# Designing a Minibinder against Ribosomal Protein uS9

The target was uS9, a protein of the small ribosomal subunit that contacts ribosomal RNA; the stretch modelled may be only one domain of it. The binder was a helical miniprotein of 94 residues. The structures, contacts and binding effects described here were all computed, and none was measured.

Target sequence: MTQQQYYYGTGRRKTAIARVRVYNTPGGSTVNGRPIDEVFTVGAWLRQAISPLQVTDLADKVTVVAKTHGGGTAGQAGAFAHGLARALVVMDENYRKPLRAAGLMTRDPRMKESKKYGLKRARKAPQYTKR

Starting binder: MSIQELFNEVMNFFDELFDILDDGADFDKMIKLIEEEKEKQDGELKEYTEEMLAEVKKMKEAAEAEGDVAAFYDAVMDYLADMEEALVDYLRSQ

Backbone model:
């Protein structure tokens, strides 16, 4: 078996998307192949991005690998935090309560309407927002 | 293919789709990739990739009709994220 077990979460903030993998072994966080502090260079963005690890006291216990897409860097930091929080809950459900209390499990309310958690309920044609 | 190997295949598939989208949302490249994945899959996952193919083709037509592919970038991104999330949830249920 050559696979590494990881816990996966998708995060969204505005138009930004983060696809986050958490490995239950010590290590650092990387985003798009680079150290997280080289991607989120503004202190507020970095603090937001790593807040799920601080809330759960896991910063020195996990390795996080993510790719971010779309939006601006600030939105990507929020998306990363959201995806990381969701991945941590997959790893251990006991993290849900403190992460929710810190506001890290909530999504943009506009996005809640899009429910399709099975192949039969896959999202239909996208909403076009062009005006 | 084991559930974990299938999960890894699906994740690599979406990694490539998002890379294409980040490079300017080349619909023809995305469609080709989805067609290739469809040929690899069976059962529910094949039906899933067939649905994706149909939807991405519709988005291509809409973007060409508007003459502005960039205006559809966020919509494509959102759709691909929704589909990845749904498929991950499905595979976790297996």
């Amino acid at each position: 078996m050559t696979q590494q077990q990881y816990y996966y979460g998708t995060g969204r903030r505005k138009t930004a998307i983060a696809r986050v993998r958490v490995y239950n072994t010590p290590g650092g966080s990387t985003v798009n192949g680079r150290p997280i502090d080289e991607v989120f260079t503004v202190g507020a963005w970095l603090r937001q991005a790593i807040s799920p690890l601080q809330v759960t006291d896991l910063a020195d216990k996990v390795t996080v690998v993510a790719k971010t897409h779309g939006g601006g860097t600030a939105g990507q930091a929020g998306a990363f935090a959201h995806g990381l929080a969701r991945a941590l809950v997959v790893m251990d459900e006991n993290y849900r309560k403190p992460l929710r209390a810190a506001g890290l499990m909530t999504r943009d309310p506009r996005m809640k309407e899009s429910k399709k958690y099975g192949l039969k309920r896959a999202r239909k044609a996208p909403q076009y927002t062009k005006r | 293919m084991s559930i974990q190997e299938l999960f890894n295949e699906v994740m690599n598939f979406f990694d490539e789709l998002f890379d294409i989208l980040d490079d300017g949302a080349d619909f023809d490249k995305m469609i080709k990739l989805i067609e290739e994945e469809k040929e690899k899959q069976d059962g529910e996952l094949k039906e899933y990739t067939e649905e994706m193919l149909a939807e991405v083709k519709k988005m291509k037509e809409a973007a060409e009709a508007e003459g502005d592919v960039a205006a559809f970038y966020d919509a494509v991104m959102d759709y691909l994220a929704d589909m990845e999330e749904a498929l991950v949830d499905y595979l976790r249920s297996q």

The target site was strongly basic. Its strands offered Arg12, Arg19, Arg21 and Lys67, with Tyr8, Ile17 and His69 among them, while loops supplied Gln3 to Tyr6 and a basic stretch around Arg123. In the starting model, helix 1 of the binder set Phe7 against target Tyr6, Met11 against Tyr8 and Phe18 against Arg19 and His69, and its Asp15 paired with Arg19 and Arg21. Helix 4 added a run of acids facing target arginines. Each trial below replaced one or more binder residues in the best design so far, called the baseline.

## 1. Trial 1: D82R

Asp82 sat on helix 4 of the binder, where it formed a salt bridge with target Arg12. The replacement reversed its charge.

The modelled interface held level, and the baseline stayed as it was. Arg82 now lay against Arg12, like charge beside like, and the backbone hydrogen bond from binder Ala81 to Arg12 was lost. Binder Asp78 and Glu85 also paired with Arg12 in the baseline, which may be why losing one acid cost so little.

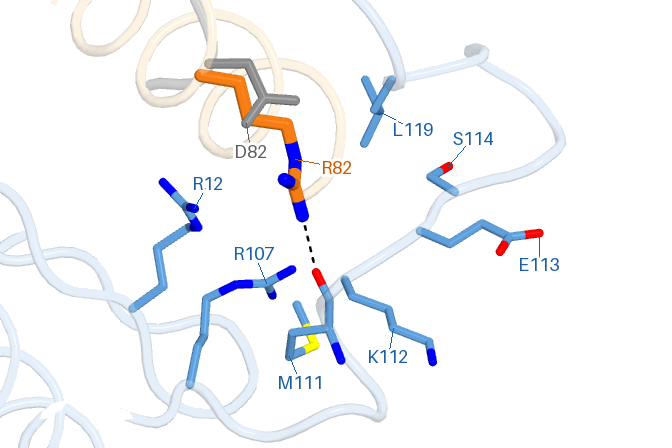
Close-up of D82R, with the old side chain in gray, the new one in orange and target residues, including Arg12 and Leu119, in blue. Here and below, any dashes link polar atoms that lie close in one sampled model; a bond that most other predictions lack is treated as absent in the text.

## 2. Trial 2: M83F and E84K

Both replacements fell on helix 4. Met83 rested on target Ala122. Glu84 did more, with a salt bridge to Arg19 and a hydrogen bond to Tyr8.

The modelled interface deteriorated severely, so the baseline stood. The model did not settle on a trustworthy placement, and the new contacts cannot be read. Putting a positive lysine where an acid had faced Arg19 is a likely part of the trouble, though M83F was never separated from it.

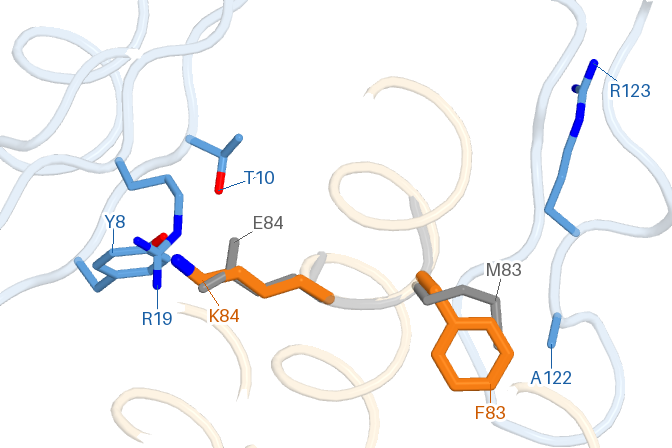
Close-up of M83F and E84K, the variant laid onto the earlier design's pose, with target Tyr8, Arg19 and Ala122 among the residues drawn.

## 3. Trial 3: M59I and M77A

Met59, on helix 3, only grazed target Tyr128. Met77, on helix 4, lay against Ile17, His69 and Gly70.

The modelled interface improved, and both replacements entered the baseline. Ile59 now rested firmly on Tyr128, whereas Ala77 kept only a light touch on Ile17. The backbone hydrogen bond from Ala81 to Arg12 disappeared. Better packing by Ile59 may have helped, but the pair was not split, and the contacts lost at position 77 do not explain a gain.

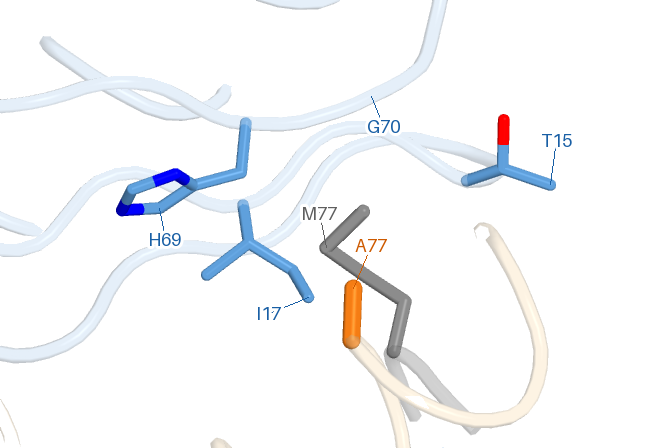
Close-up of M77A, with target Thr15, Ile17, His69 and Gly70.

## 4. Trial 4: M11S and F18M

On helix 1, Met11 covered target Tyr8, and Phe18 lay against Arg19 and His69. The replacements put a small polar residue at 11 and a flexible, non-aromatic one at 18.

A severe deterioration of the modelled interface followed, and the baseline was kept. No reliable placement emerged, so the new contacts are unknown. Serine offers Tyr8 much less greasy surface than methionine, and methionine lacks the flat ring of phenylalanine; either loss could have mattered.

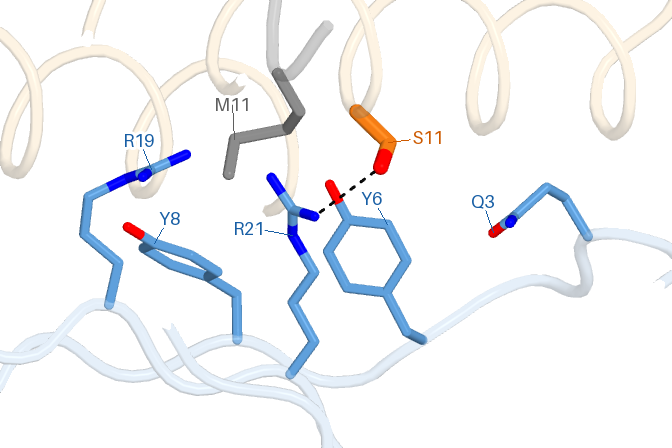
Close-up of M11S, with target Tyr6, Tyr8, Arg19 and Arg21 among the residues drawn.

## 5. Trial 5: E47A, A77E and E84I

Glu47, on helix 3, had no lasting contact with the target. On helix 4, Ala77 brushed Ile17, and Glu84 held its salt bridge to Arg19 and its hydrogen bond to Tyr8.

Again the modelled interface deteriorated severely, leaving the baseline unchanged. The binder shifted its pose. Ile84 still lay against Tyr8 and Arg19 but could offer no charge, Glu77 made only light contacts, and Tyr48, Ile59 and Tyr90 came away from the target. The lost charge pairing with Arg19 is a plausible cause, though three replacements share the result.

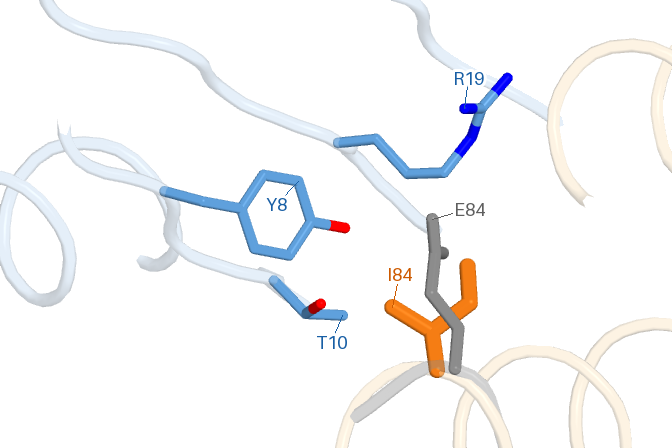
Close-up of E84I, the old binder laid onto the new pose, with target Tyr8, Thr10 and Arg19.

## 6. Trial 6: F14L, F18L and L45I

Phe14 and Phe18 were on helix 1, the first grazing target Arg19 and the second lying against Arg19 and His69. Leu45, on helix 3, had no steady contact.

The baseline survived this trial too, because the modelled interface deteriorated severely. The model gave no dependable placement to interpret. Leucine is greasy but has no aromatic face to set against arginine or histidine, which may have counted at position 18; the trial cannot isolate it.

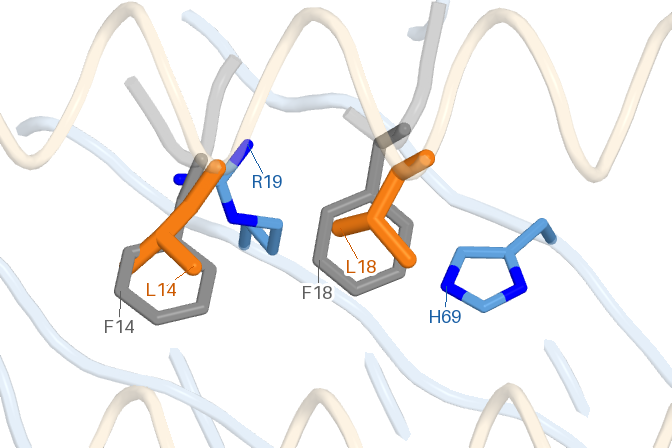
Close-up of F14L and F18L, with target Arg19 and His69.

## 7. Trial 7: D78E

Asp78, on helix 4, formed a salt bridge with target Arg12. The single replacement kept the negative charge and lengthened the side chain.

This time the modelled interface improved, and Glu78 became part of the baseline. The pose shifted: Glu78 lay against Pro126 instead of pairing with Arg12, while Tyr48 and Tyr90 left Leu119. These contacts do not account for the gain. The credit belongs to D78E, but the mechanism stays open.

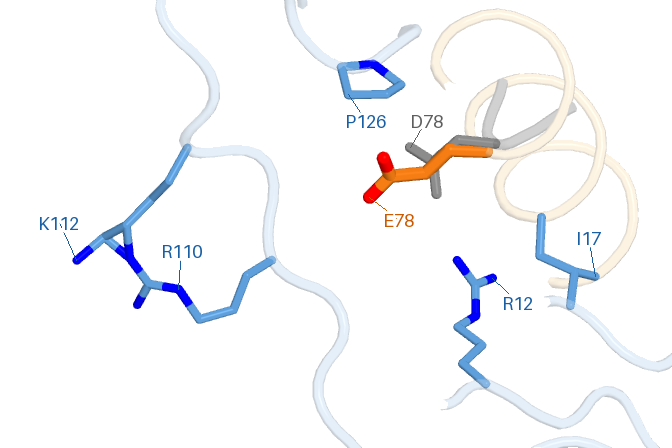
Close-up of D78E, with target Arg12, Ile17, Arg110, Lys112 and Pro126.

## 8. Trial 8: Q4W and F18W

Both replacements were on helix 1. Gln4 had no steady contact with the target, and Phe18 lay against Arg19 and His69.

The modelled interface improved once more, so both tryptophans joined the baseline. Trp4 now covered target Gln3, Gln4, Gln5 and Tyr6, and Trp18 reached Ile17 while keeping Arg19 and His69. Glu84 lost its contacts with Tyr8 as the pose shifted. Larger aromatic surfaces probably explain the gain, though how the two shared it is unknown.

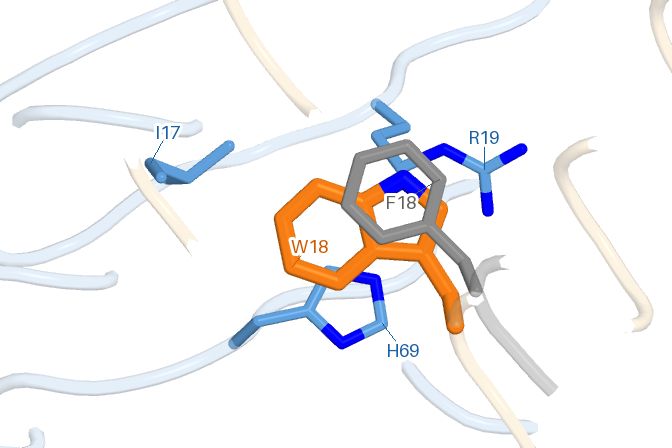
Close-up of F18W, with target Ile17, Arg19 and His69.

## 9. Trial 9: F72G and A77H

Phe72, on helix 4, rested on target Tyr128. Ala77, one turn or so further along, only brushed Ile17.

The modelled interface deteriorated, and the baseline remained. Gly72 touched nothing steadily. His77 made a side-chain hydrogen bond to the backbone of Thr15 and lay against Ile17 and His69. In the shifted pose Phe7 and Asn8 gained contacts, but Trp4 left target Gln4 and Ile59 left Tyr128. The new contacts at 77 evidently did not make up for the losses, whichever replacement caused them.

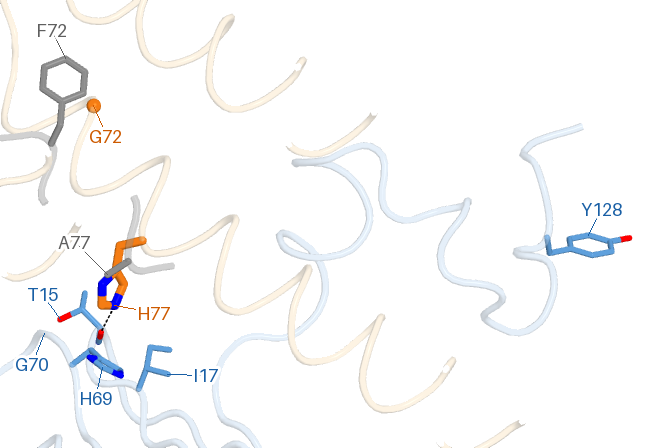
Close-up of F72G and A77H, with target Thr15, Ile17, His69, Gly70 and Tyr128.

## 10. Trial 10: D89E

Asp89, near the end of helix 4, grazed target Lys115. The replacement lengthened the side chain without changing its charge.

There was no real change in the modelled interface, and the baseline stayed in place. Glu89 had no steady contact, and the pose moved somewhat. A position that had touched the target so lightly probably had little to lose.

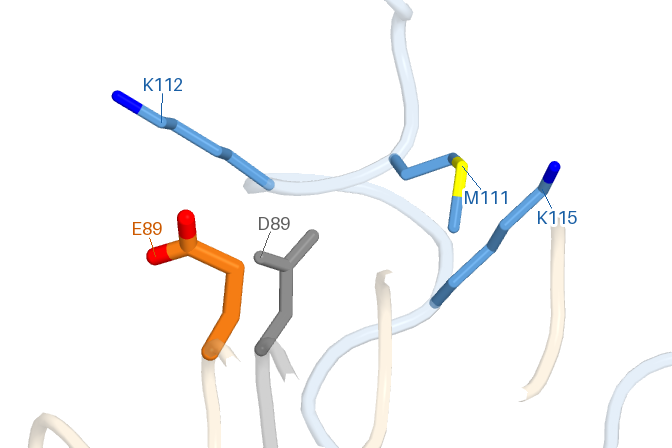
Close-up of D89E, with target Met111, Lys112 and Lys115.

## 11. Trial 11: A77L and E84V

Both replacements were on helix 4. Ala77 brushed target Ile17, and Glu84 lay against Arg19 in a salt bridge.

Severe deterioration of the modelled interface left the baseline untouched. Leu77 now packed against His69, while Val84 only grazed Tyr8 and Thr10, and the pose shifted. Valine cannot answer the charge of Arg19, a likely cost, but the bulkier residue at 77 may also have contributed.

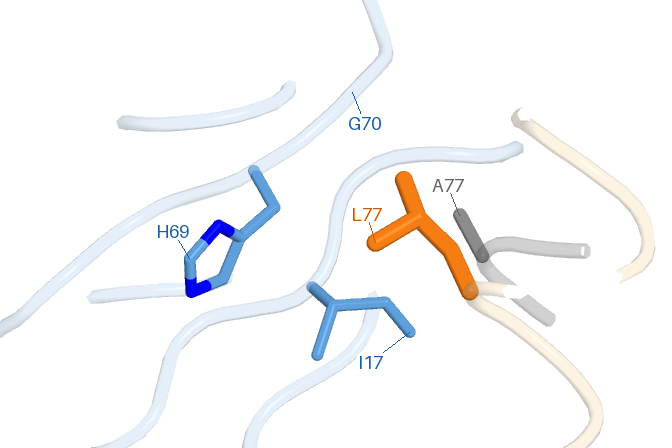
Close-up of A77L, with target Ile17, His69 and Gly70.

## 12. Trial 12: D19N, F72L and L87M

Asp19, on helix 1, formed a salt bridge with target Lys67. On helix 4, Phe72 rested on Tyr128, and Leu87 had no steady contact.

The modelled interface improved, and all three replacements passed into the baseline. Asn19 merely grazed Lys67, and neither Leu72 nor Met87 held a steady contact. The interface thus improved while losing visible contacts, which the contacts cannot explain, and no single replacement can be credited.

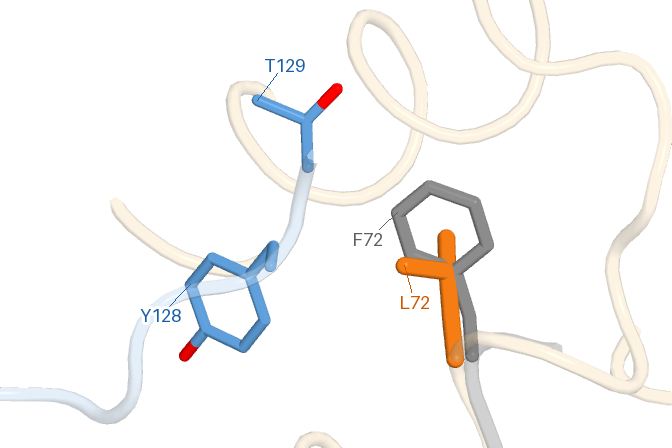
Close-up of F72L, with target Tyr128 and Thr129.

## 13. Trial 13: D15Q and W18E

On helix 1, Asp15 formed salt bridges with target Arg19 and Arg21. Trp18 covered Ile17, Arg19 and His69.

The modelled interface deteriorated severely, and the baseline was retained. With no trustworthy placement, the new contacts are unknown. Glutamine is neutral where two arginines had met an acid, and glutamate lacks tryptophan's broad ring; the trial does not tell which loss weighed more.

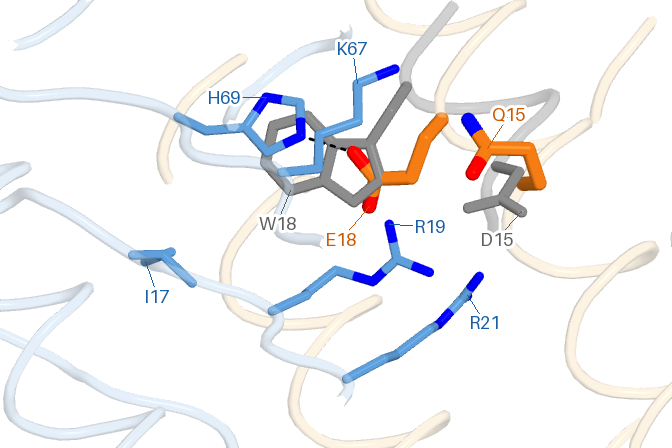
Close-up of D15Q and W18E, with target Ile17, Arg19, Arg21, Lys67 and His69.

## 14. Trial 14: D22S and A81E

Asp22, on helix 1, was hydrogen-bonded to target His69. Ala81, on helix 4, lay against Ile17.

The baseline held, since the modelled interface deteriorated severely. Ser22 kept a hydrogen bond to His69. Glu81 gained a salt bridge with Arg12 and a hydrogen bond to Thr10, but Glu85 lost its own pairing with Arg12. The new charge may largely have displaced an existing partner, while putting a bulkier, charged group beside greasy Ile17.

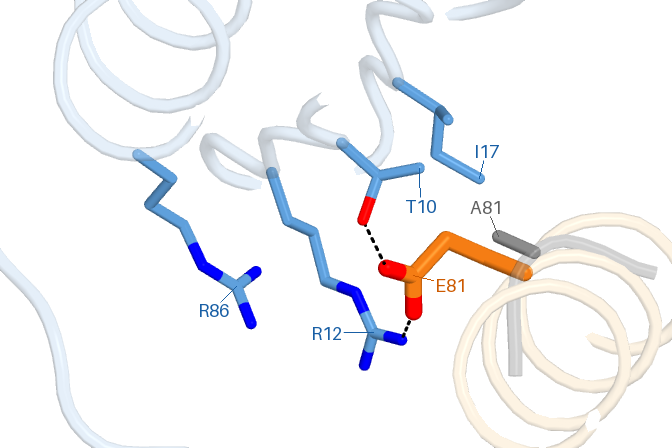
Close-up of A81E, with target Thr10, Arg12, Ile17 and Arg86.

## 15. Trial 15: E51K and D82V

Glu51, on helix 3, grazed target Lys120 and Arg121. Asp82, on helix 4, now had salt bridges with both Arg12 and Arg123.

The modelled interface deteriorated, and the baseline was unchanged. Lys51 had no steady contact and Val82 only grazed Arg12, although Glu78 picked up a salt bridge with Arg12 in the shifted pose. Removing two acids from a basic neighborhood is a plausible cost, with a caution: D82R had been neutral in an earlier baseline.

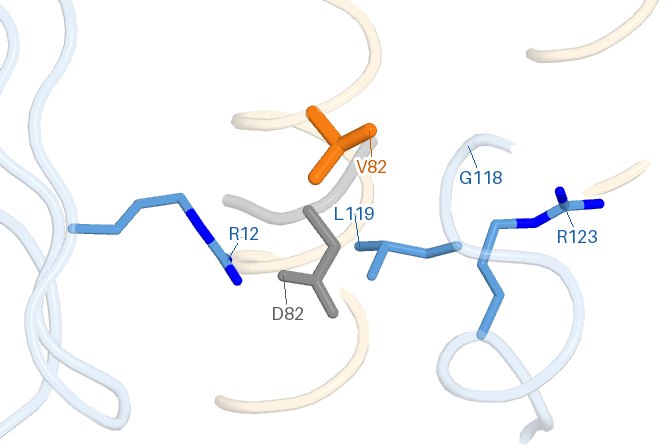
Close-up of D82V, with target Arg12, Gly118, Leu119 and Arg123.

## 16. Trial 16: N8D, W18F and M83Y

On helix 1, Asn8 grazed target Gln3 and Tyr6, and Trp18 covered Ile17, Arg19 and His69. Met83, on helix 4, had no steady contact.

The modelled interface deteriorated severely, so the baseline went on unaltered. Phe18 kept Arg19 and His69 but lost Ile17, while Tyr83 gained Ala122. Elsewhere, Trp4 left Tyr6, and Asp82 lost its salt bridge with Arg12. The smaller ring at 18 may have contributed, but the replacements were not separated.

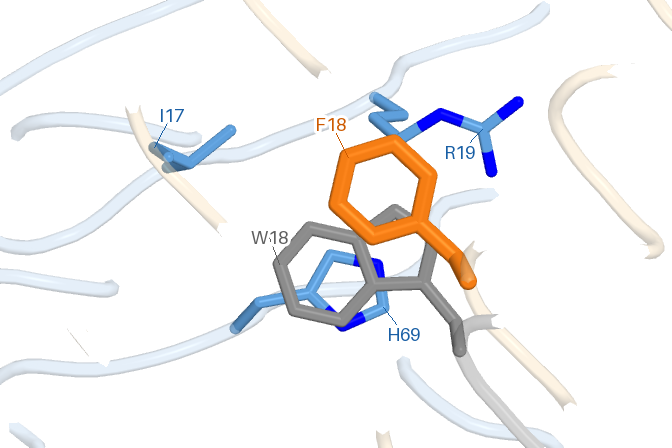
Close-up of W18F, with target Ile17, Arg19 and His69.

## 17. Trial 17: E51I and Y79W

Glu51 grazed target Lys120 and Arg121 from helix 3. Tyr79, on helix 4, had no steady contact.

The modelled interface was essentially unchanged, and the baseline stood. Neither Ile51 nor Trp79 made a steady contact, and the pose shifted. Both positions probably lay too far from the working interface to matter much.

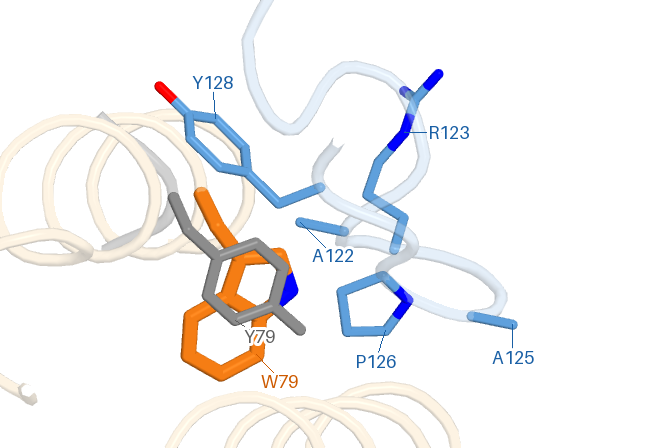
Close-up of Y79W, with target Ala122, Arg123, Ala125, Pro126 and Tyr128.

## The final design

The best design was the baseline set in trial 12, carrying Q4W, F18W, D19N, M59I, F72L, M77A, D78E and L87M. Its modelled interface improved greatly over the start, and the model placed it with confidence.

Final binder: MSIWELFNEVMNFFDELWNILDDGADFDKMIKLIEEEKEKQDGELKEYTEEMLAEVKKIKEAAEAEGDVAALYDAVAEYLADMEEAMVDYLRSQ

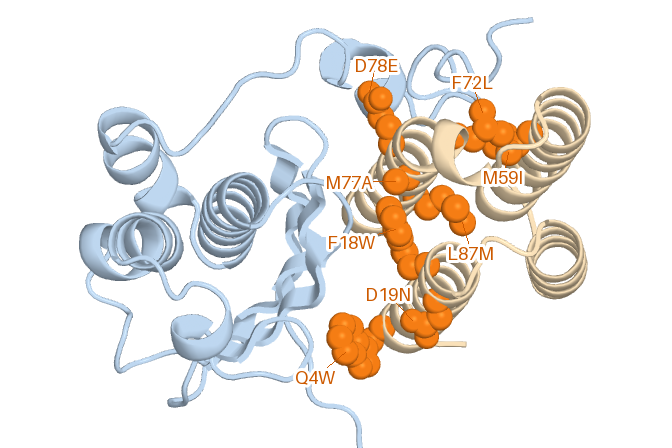
The whole final complex, with the target in pale blue, the binder in pale orange and the side chains that differ from the start as orange spheres.

## What this target wants from a binder

The predictions favor a helix 1 with broad, greasy side chains and a well-placed acid. Position 18 is best served by tryptophan over target Ile17, Arg19 and His69; methionine, leucine, glutamate and a return to phenylalanine all appeared in losing trials, though always in company. Trp4 covers Gln5 and Tyr6, Met11 suits Tyr8, and Asp15 answers Arg19 and Arg21.

On helix 4, the predictions favor acids facing arginines. Glu84 pairs with Arg19, and every trial replacing it with lysine, isoleucine or valine fared far worse, again with other replacements present. Glu85 pairs with Arg12 and Arg86. Glu78 has the clearest support, having been tested alone, and in the final model it pairs with Arg110 and Arg123. Asp82 pairs with Arg12 and Arg123, but its importance is less certain.

Small residues appear to suit positions 77 and 81, near Ile17: larger ones there made new contacts yet accompanied losses. The broader lesson is to avoid giving up charge opposite the arginines or aromatic surface at position 18, and not to judge a replacement by its contacts alone.